The starting design is a nanobody that sits against a helix of its target, a DUF4160 domain-containing protein from Lachnospiraceae. All structures and binding effects here are computed predictions, not laboratory measurements.

Target: MPVPQFNCFFGLRIFYWSKEGRPLEPIHFHVAKRPREHSTKVWILEDRSLKVEYISDDIDKKTLSRVLVMMEQYVNEYISEWEDFFGERATYIKDH

Starting design: EVQLVESGGGLVQAGGSLRLSCVASGITFSNYPMAWYRQPPGNERDWVATILRRGTLYADSVKGRFTVSRDNAKNTLYLQMNSLEPEDTATYYCWDFNYDIWGQGTLVTVSS

Folding the sequences together gives this model.
């Protein structure tokens, strides 16, 4: 499981799953105290904003909000890490 | 230099509504994360809500009753408070994550 630069804030880890199937999902990261299935999922949008897909039951929302702030500050680094790992340009979900 | 000024507090009866404002000066207030906190009398500050560039997270105690919004053109963050309860009585503060600064607060008193 790859771990990006700036992978932990306030006791929560920021990570993504290495997947070998196709097609590659739009760029997203998970947030959890310990990485596991169904960890909180966060999309990075093309405008570099974050959209929370879902919040896992075991995460403290106050702490999550602080982590999301830090993730926004490092969003370009996260995009770079994702693209370096998967070897292709990130795609982004559309948010209307 | 950099200042946050809350306003809009006051006395309101239970079930009522109130809108707070937080005006930023000395910074470009655009799409940066901001938060609302509150401090009930004799208690520590509690997190209320955080607004990001897209989306808002709320404490469970206020979700569905409070709404955060912002007007980037006016450098202003808002907190719309509906269905107020006496337990919402507190001094309300806005907080800027980037500069780690607080406003001086605005007092909200909810009477039964």

Numbering is sequential along each chain, without an antibody numbering scheme. The binder's CDR2 lies across the helical face at target L64, S65, L68, V69 and E72, and reaches toward target D47, S49 and D95. CDR1 and CDR3 meet target V69 and Q73, while the framework covers target K61 and K62. Each trial mutates the template, the best binder so far, and is compared with it.

## Trial 1: positions 53 and 58

What does R53L/Y58D do?

Prediction: The modelled interaction gets much weaker, with no reliable pose. In CDR2, R53 hydrogen-bonds to the backbone of target D47 and rests against target E72. Leucine's side chain offers neither charge nor hydrogen bonding. Y58 only grazes target K61, but its replacement may also matter.

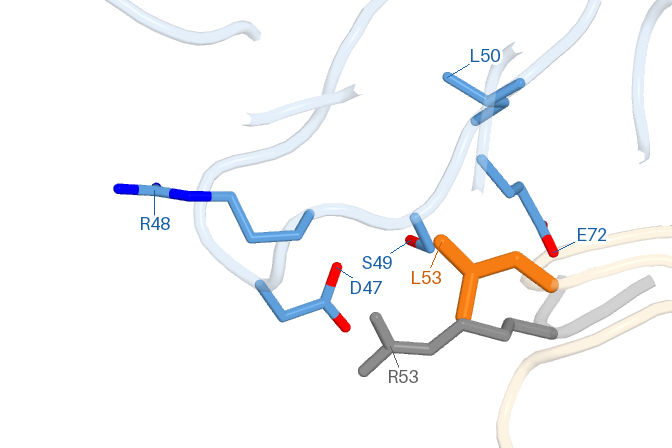
R53L overlaid on the template's pose near target D47 and E72, with the old side chain gray, the new one orange and target residues blue. Throughout, dashed lines are the polar contacts of just the one model drawn; only those that persist from model to model count as bonds in the text.

## Trial 2: positions 52 and 57

How does L52G/L57A fare?

Prediction: The modelled interaction weakens sharply. These CDR2 leucines cover the helix, L52 at target L68, V69 and E72, and L57 at target L64, S65 and L68. Shrinking both probably strips away hydrophobic packing, and no convincing pose remains.

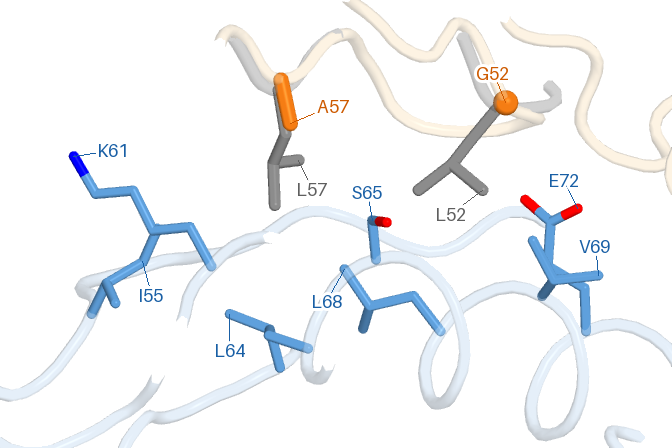
L52G/L57A overlaid on the template's pose beside target L64, L68 and V69.

## Trial 3: positions 54 and 97

What follows from R54I/F97I?

Prediction: A much weaker modelled interaction, with uncertain placement. R54 in CDR2 forms salt bridges with target D47 and D95 and a hydrogen bond to target S49, which isoleucine cannot replace. F97I also reshapes a CDR3 contact with target V69, so either mutation could contribute.

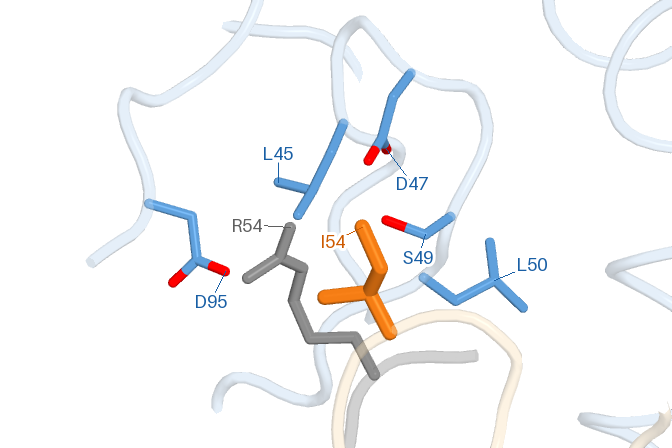
R54I near target D47, S49 and D95.

## Trial 4: positions 54 and 57

What about R54I/L57A?

Prediction: The modelled interaction becomes far weaker, and the binder finds no dependable position. It gives up both the charge facing target D47 and D95 and the bulk covering target L64 and L68. The two effects cannot be separated.

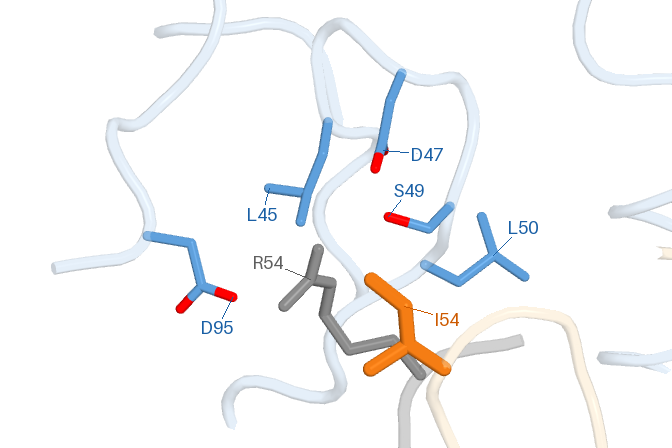
R54I beside target L45, D47 and D95.

## Trial 5: positions 52 and 58

How does L52G/Y58F compare?

Prediction: The modelled interaction is much weaker, without a credible pose. Y58F only removes a hydroxyl at the interface's edge. The likelier cause is glycine, which leaves no side chain against target L68 and V69 and may loosen CDR2.

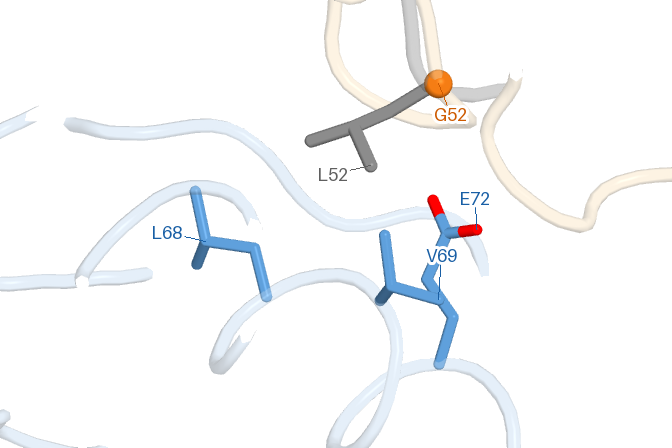
L52G overlaid on the template's pose near target L68, V69 and E72.

## Trial 6: positions 53 and 98

What does R53K/N98Q change?

Prediction: The modelled interaction gets stronger. K53 keeps the positive charge and the hydrogen bonds to target E72 and the backbone of target D47, while its packing shifts from target E72 to S49. In CDR3, Q98 loses the hydrogen bond N98 makes to target Q73. Lysine may fit this acidic area better, but neither mutation is tested alone. Both enter the template.

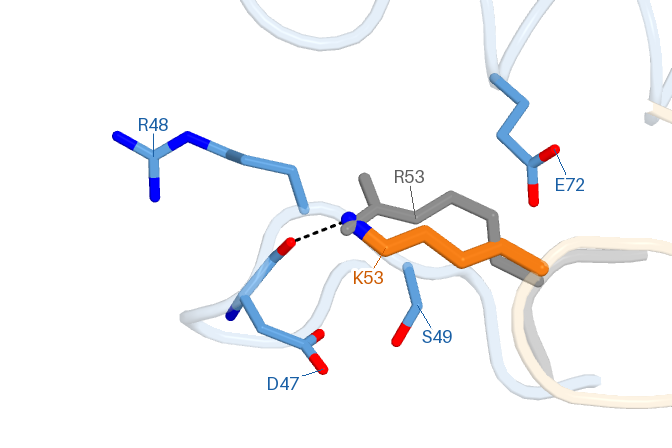
R53K among target D47, S49 and E72.

## Trial 7: positions 33 and 55

Where does P33N/G55S lead?

Prediction: The modelled interaction stays about level. In CDR1, N33 keeps proline's contact with target V69 and adds a hydrogen bond to target E72. Position 55 in CDR2, previously without a lasting contact, hydrogen-bonds to the backbone of target V52. However, binder W47 and L52 lose packing on target S65 and V69, respectively, perhaps offsetting the gains. The template is unchanged.

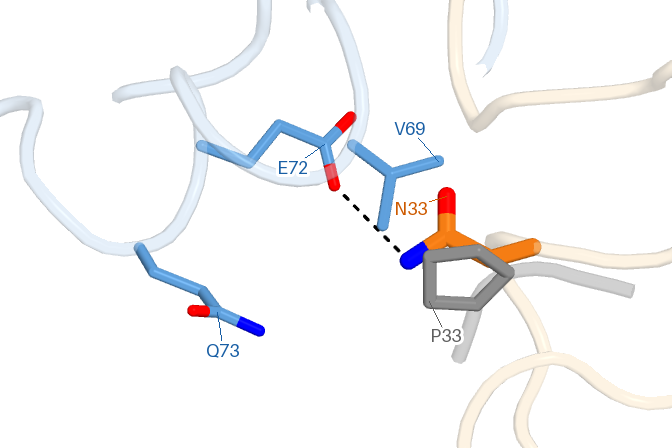
P33N beside target V69, E72 and Q73.

## Trial 8: positions 55 and 99

What happens with G55S/Y99D?

Prediction: The modelled interaction weakens greatly, leaving the pose unresolved. Neither original residue steadily touches the target, so contacts do not explain this. Since G55S is tolerated in trial 7, suspicion falls on Y99D, which might disturb CDR3.

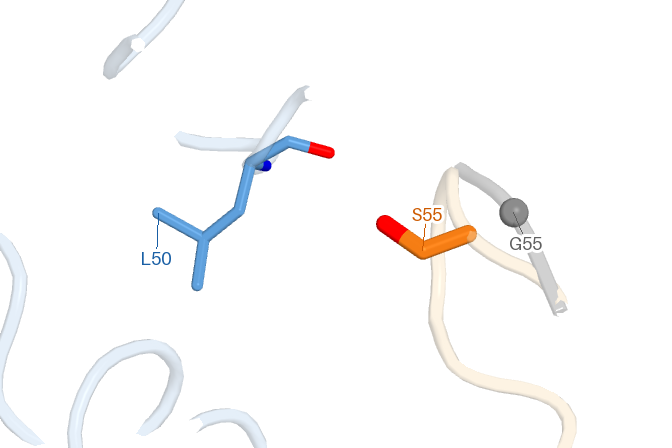
G55S overlaid on the template's pose near target L50.

## Trial 9: positions 53 and 57

What is the effect of K53R/L57E?

Prediction: A far weaker modelled interaction, with no trustworthy pose. Arginine at 53 is compatible with the starting interface, making L57E the likelier cause. It would put a charge against hydrophobic target L64 and L68.

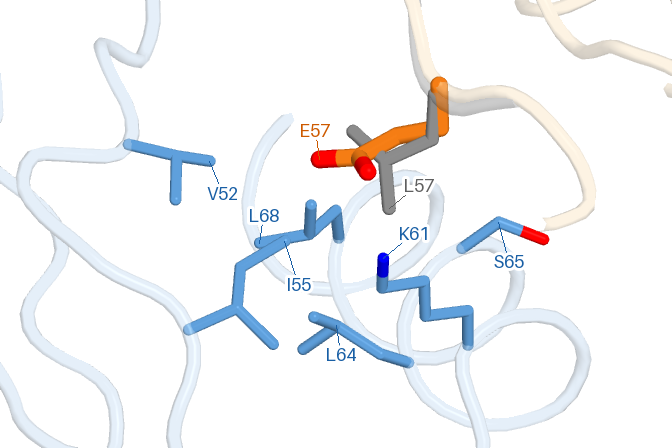
L57E overlaid on the template's pose near target L64, S65 and L68.

## Trial 10: positions 33 and 53

How does P33D/K53R fare?

Prediction: The modelled interaction gets much weaker, and no clear pose emerges. Aspartate would bring negative charge beside target V69 and E72, where neutral asparagine is tolerated. Repulsion from E72 is plausible, although reverting K53 may contribute.

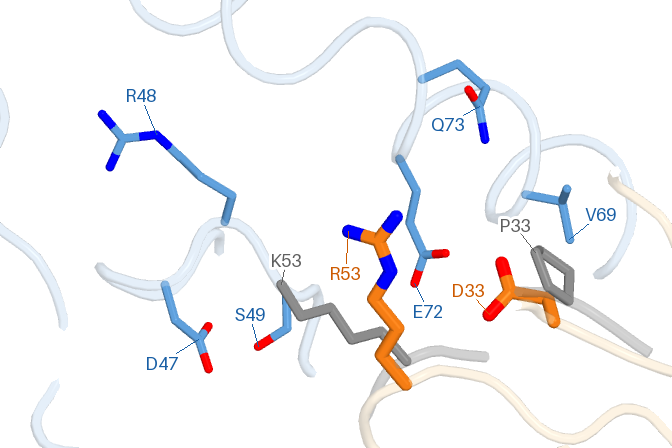
P33D/K53R near target D47, V69 and E72.

## Trial 11: positions 54 and 57

What does R54I/L57A do on the current template?

Prediction: As in trial 4, the modelled interaction is far weaker and the pose uncertain. The template's K53 and Q98 apparently cannot compensate for removing R54's salt bridge to target D95 together with L57's helix packing.

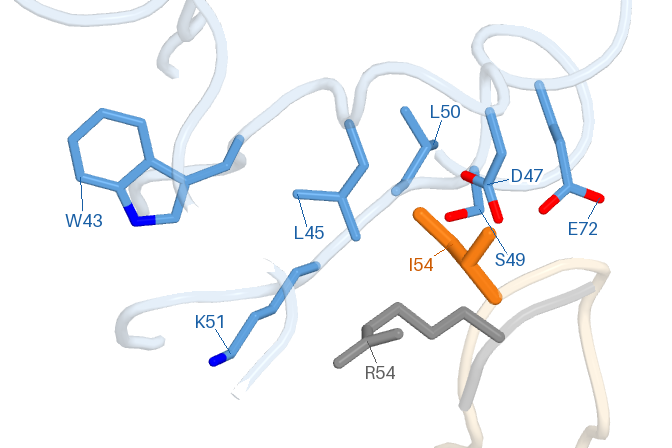
R54I overlaid on the template's pose near target L45, D47 and S49.

## Trial 12: positions 33 and 57

What follows from P33F/L57N?

Prediction: The modelled interaction weakens markedly, with no settled placement. Phenylalanine may crowd target V69 where proline fits, while polar asparagine is probably a poor partner for target L64 and L68.

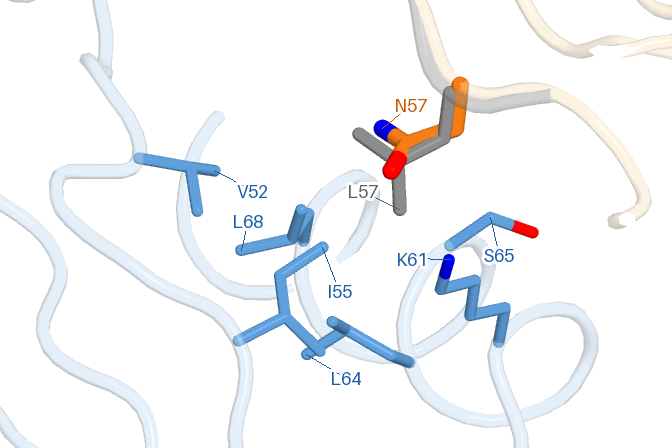
L57N overlaid on the template's pose beside target L64, S65 and L68.

## Trial 13: positions 33 and 97

What about P33A/F97G?

Prediction: The modelled interaction strengthens. A33 stays against target V69, while G97 gives up that packing and only brushes target Q73. Binder W95 now meets V69, suggesting that smaller neighbours give it room. Binder D46 also gains a salt bridge to target K62, and binder R54 a hydrogen bond to target S49. The pair joins the template.

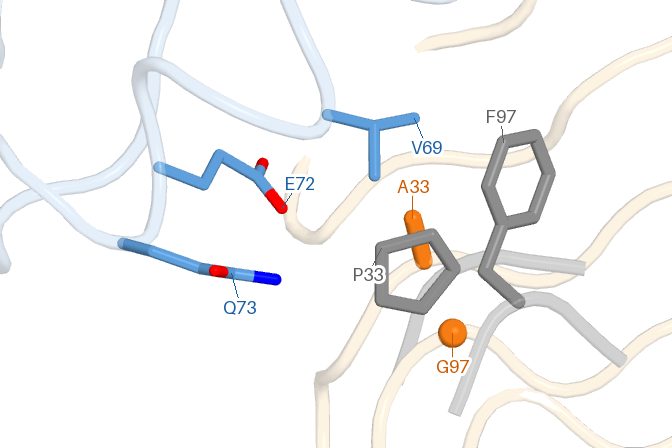
P33A/F97G beside target V69, E72 and Q73.

## Trial 14: positions 52 and 57

How does L52I/L57G compare?

Prediction: The modelled interaction turns much weaker, with no reliable pose. Isoleucine stays hydrophobic but branches differently against target L68 and V69. Glycine removes the side chain covering target L64 and L68, probably the greater loss.

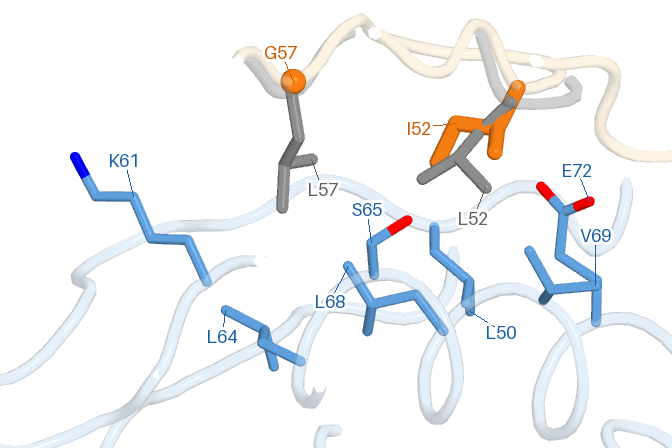
L52I/L57G overlaid on the template's pose along target L64, L68 and V69.

## Trial 15: positions 29 and 56

What does F29S/T56I change?

Prediction: The modelled interaction gets stronger. Neither position, in CDR1 and CDR2 respectively, holds a steady target contact before or after. Binder R54 gains packing on target K51 but loses its bonds to target D47 and S49, and binder K53 loses its hydrogen bond to D47. These shifts do not clearly explain the gain, which may come from loop shape. Both mutations are carried forward.

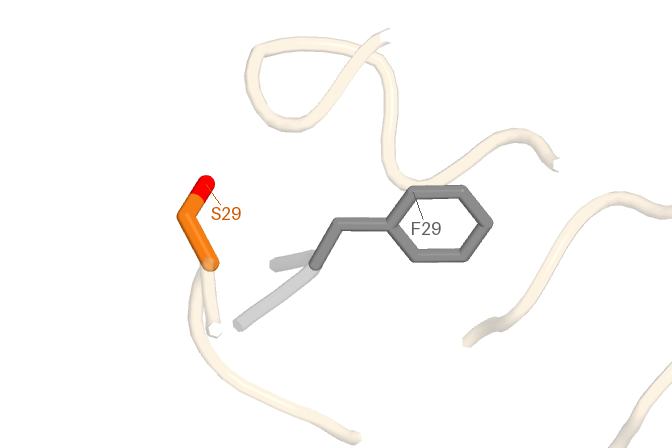
F29S, with no target residue close enough to be drawn.

## Trial 16: positions 54 and 97

What happens with R54L/G97S?

Prediction: The modelled interaction becomes far weaker. L54 still touches target L45, but loses arginine's salt bridge to target D95 and its packing on target L50 and K51. Binder L52 also loses contact with target V69 and E72. S97, like glycine, only skims target V69 and Q73, so R54L is the likelier cause. The template stands.

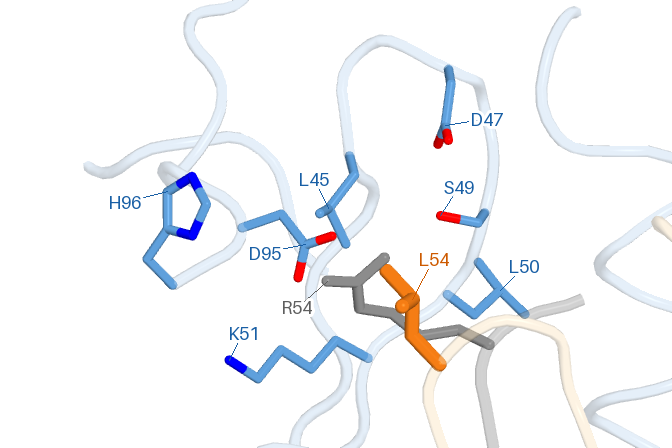
R54L near target L45, L50, K51 and D95.

## What the target wants

The best design carries F29S/P33A/R53K/T56I/F97G/N98Q. Its modelled interaction is far stronger than the starting design's, and its interface is confidently predicted.

Final design: EVQLVESGGGLVQAGGSLRLSCVASGITSSNYAMAWYRQPPGNERDWVATILKRGILYADSVKGRFTVSRDNAKNTLYLQMNSLEPEDTATYYCWDGQYDIWGQGTLVTVSS

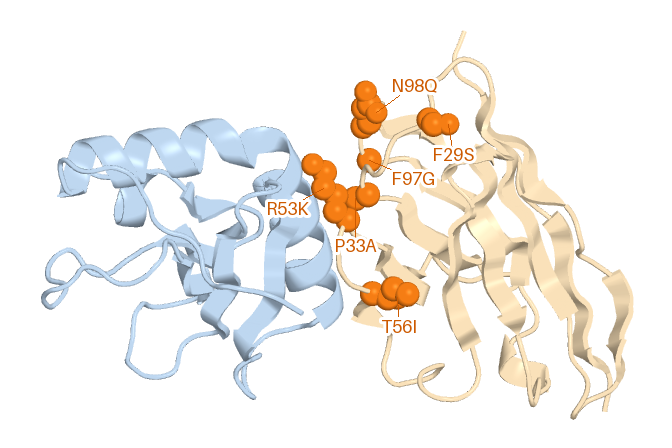
The final complex, with the target pale blue, the binder pale orange and side chains that differ from the start as orange spheres.

The predictions favor leucines at binder positions 52 and 57, covering target L64, L68 and V69. They favor positive side chains at 53 and 54: lysine beside target E72, and arginine lying along target L45, L50 and K51 and pairing with D95. Small residues at binder 33 and 97 go with binder W95 packing on target V69. In the framework, W47 rests on the helix, while D46 and D60 pair with target K62 and K61, though none of these three is varied.

The predictions argue against shrinking either leucine, making 57 polar, replacing the charge at 53 or 54 with a hydrophobic side chain, and placing an acidic or bulky residue at 33 or an aspartate at 99. Because every trial pairs mutations, these preferences for individual positions remain inferences.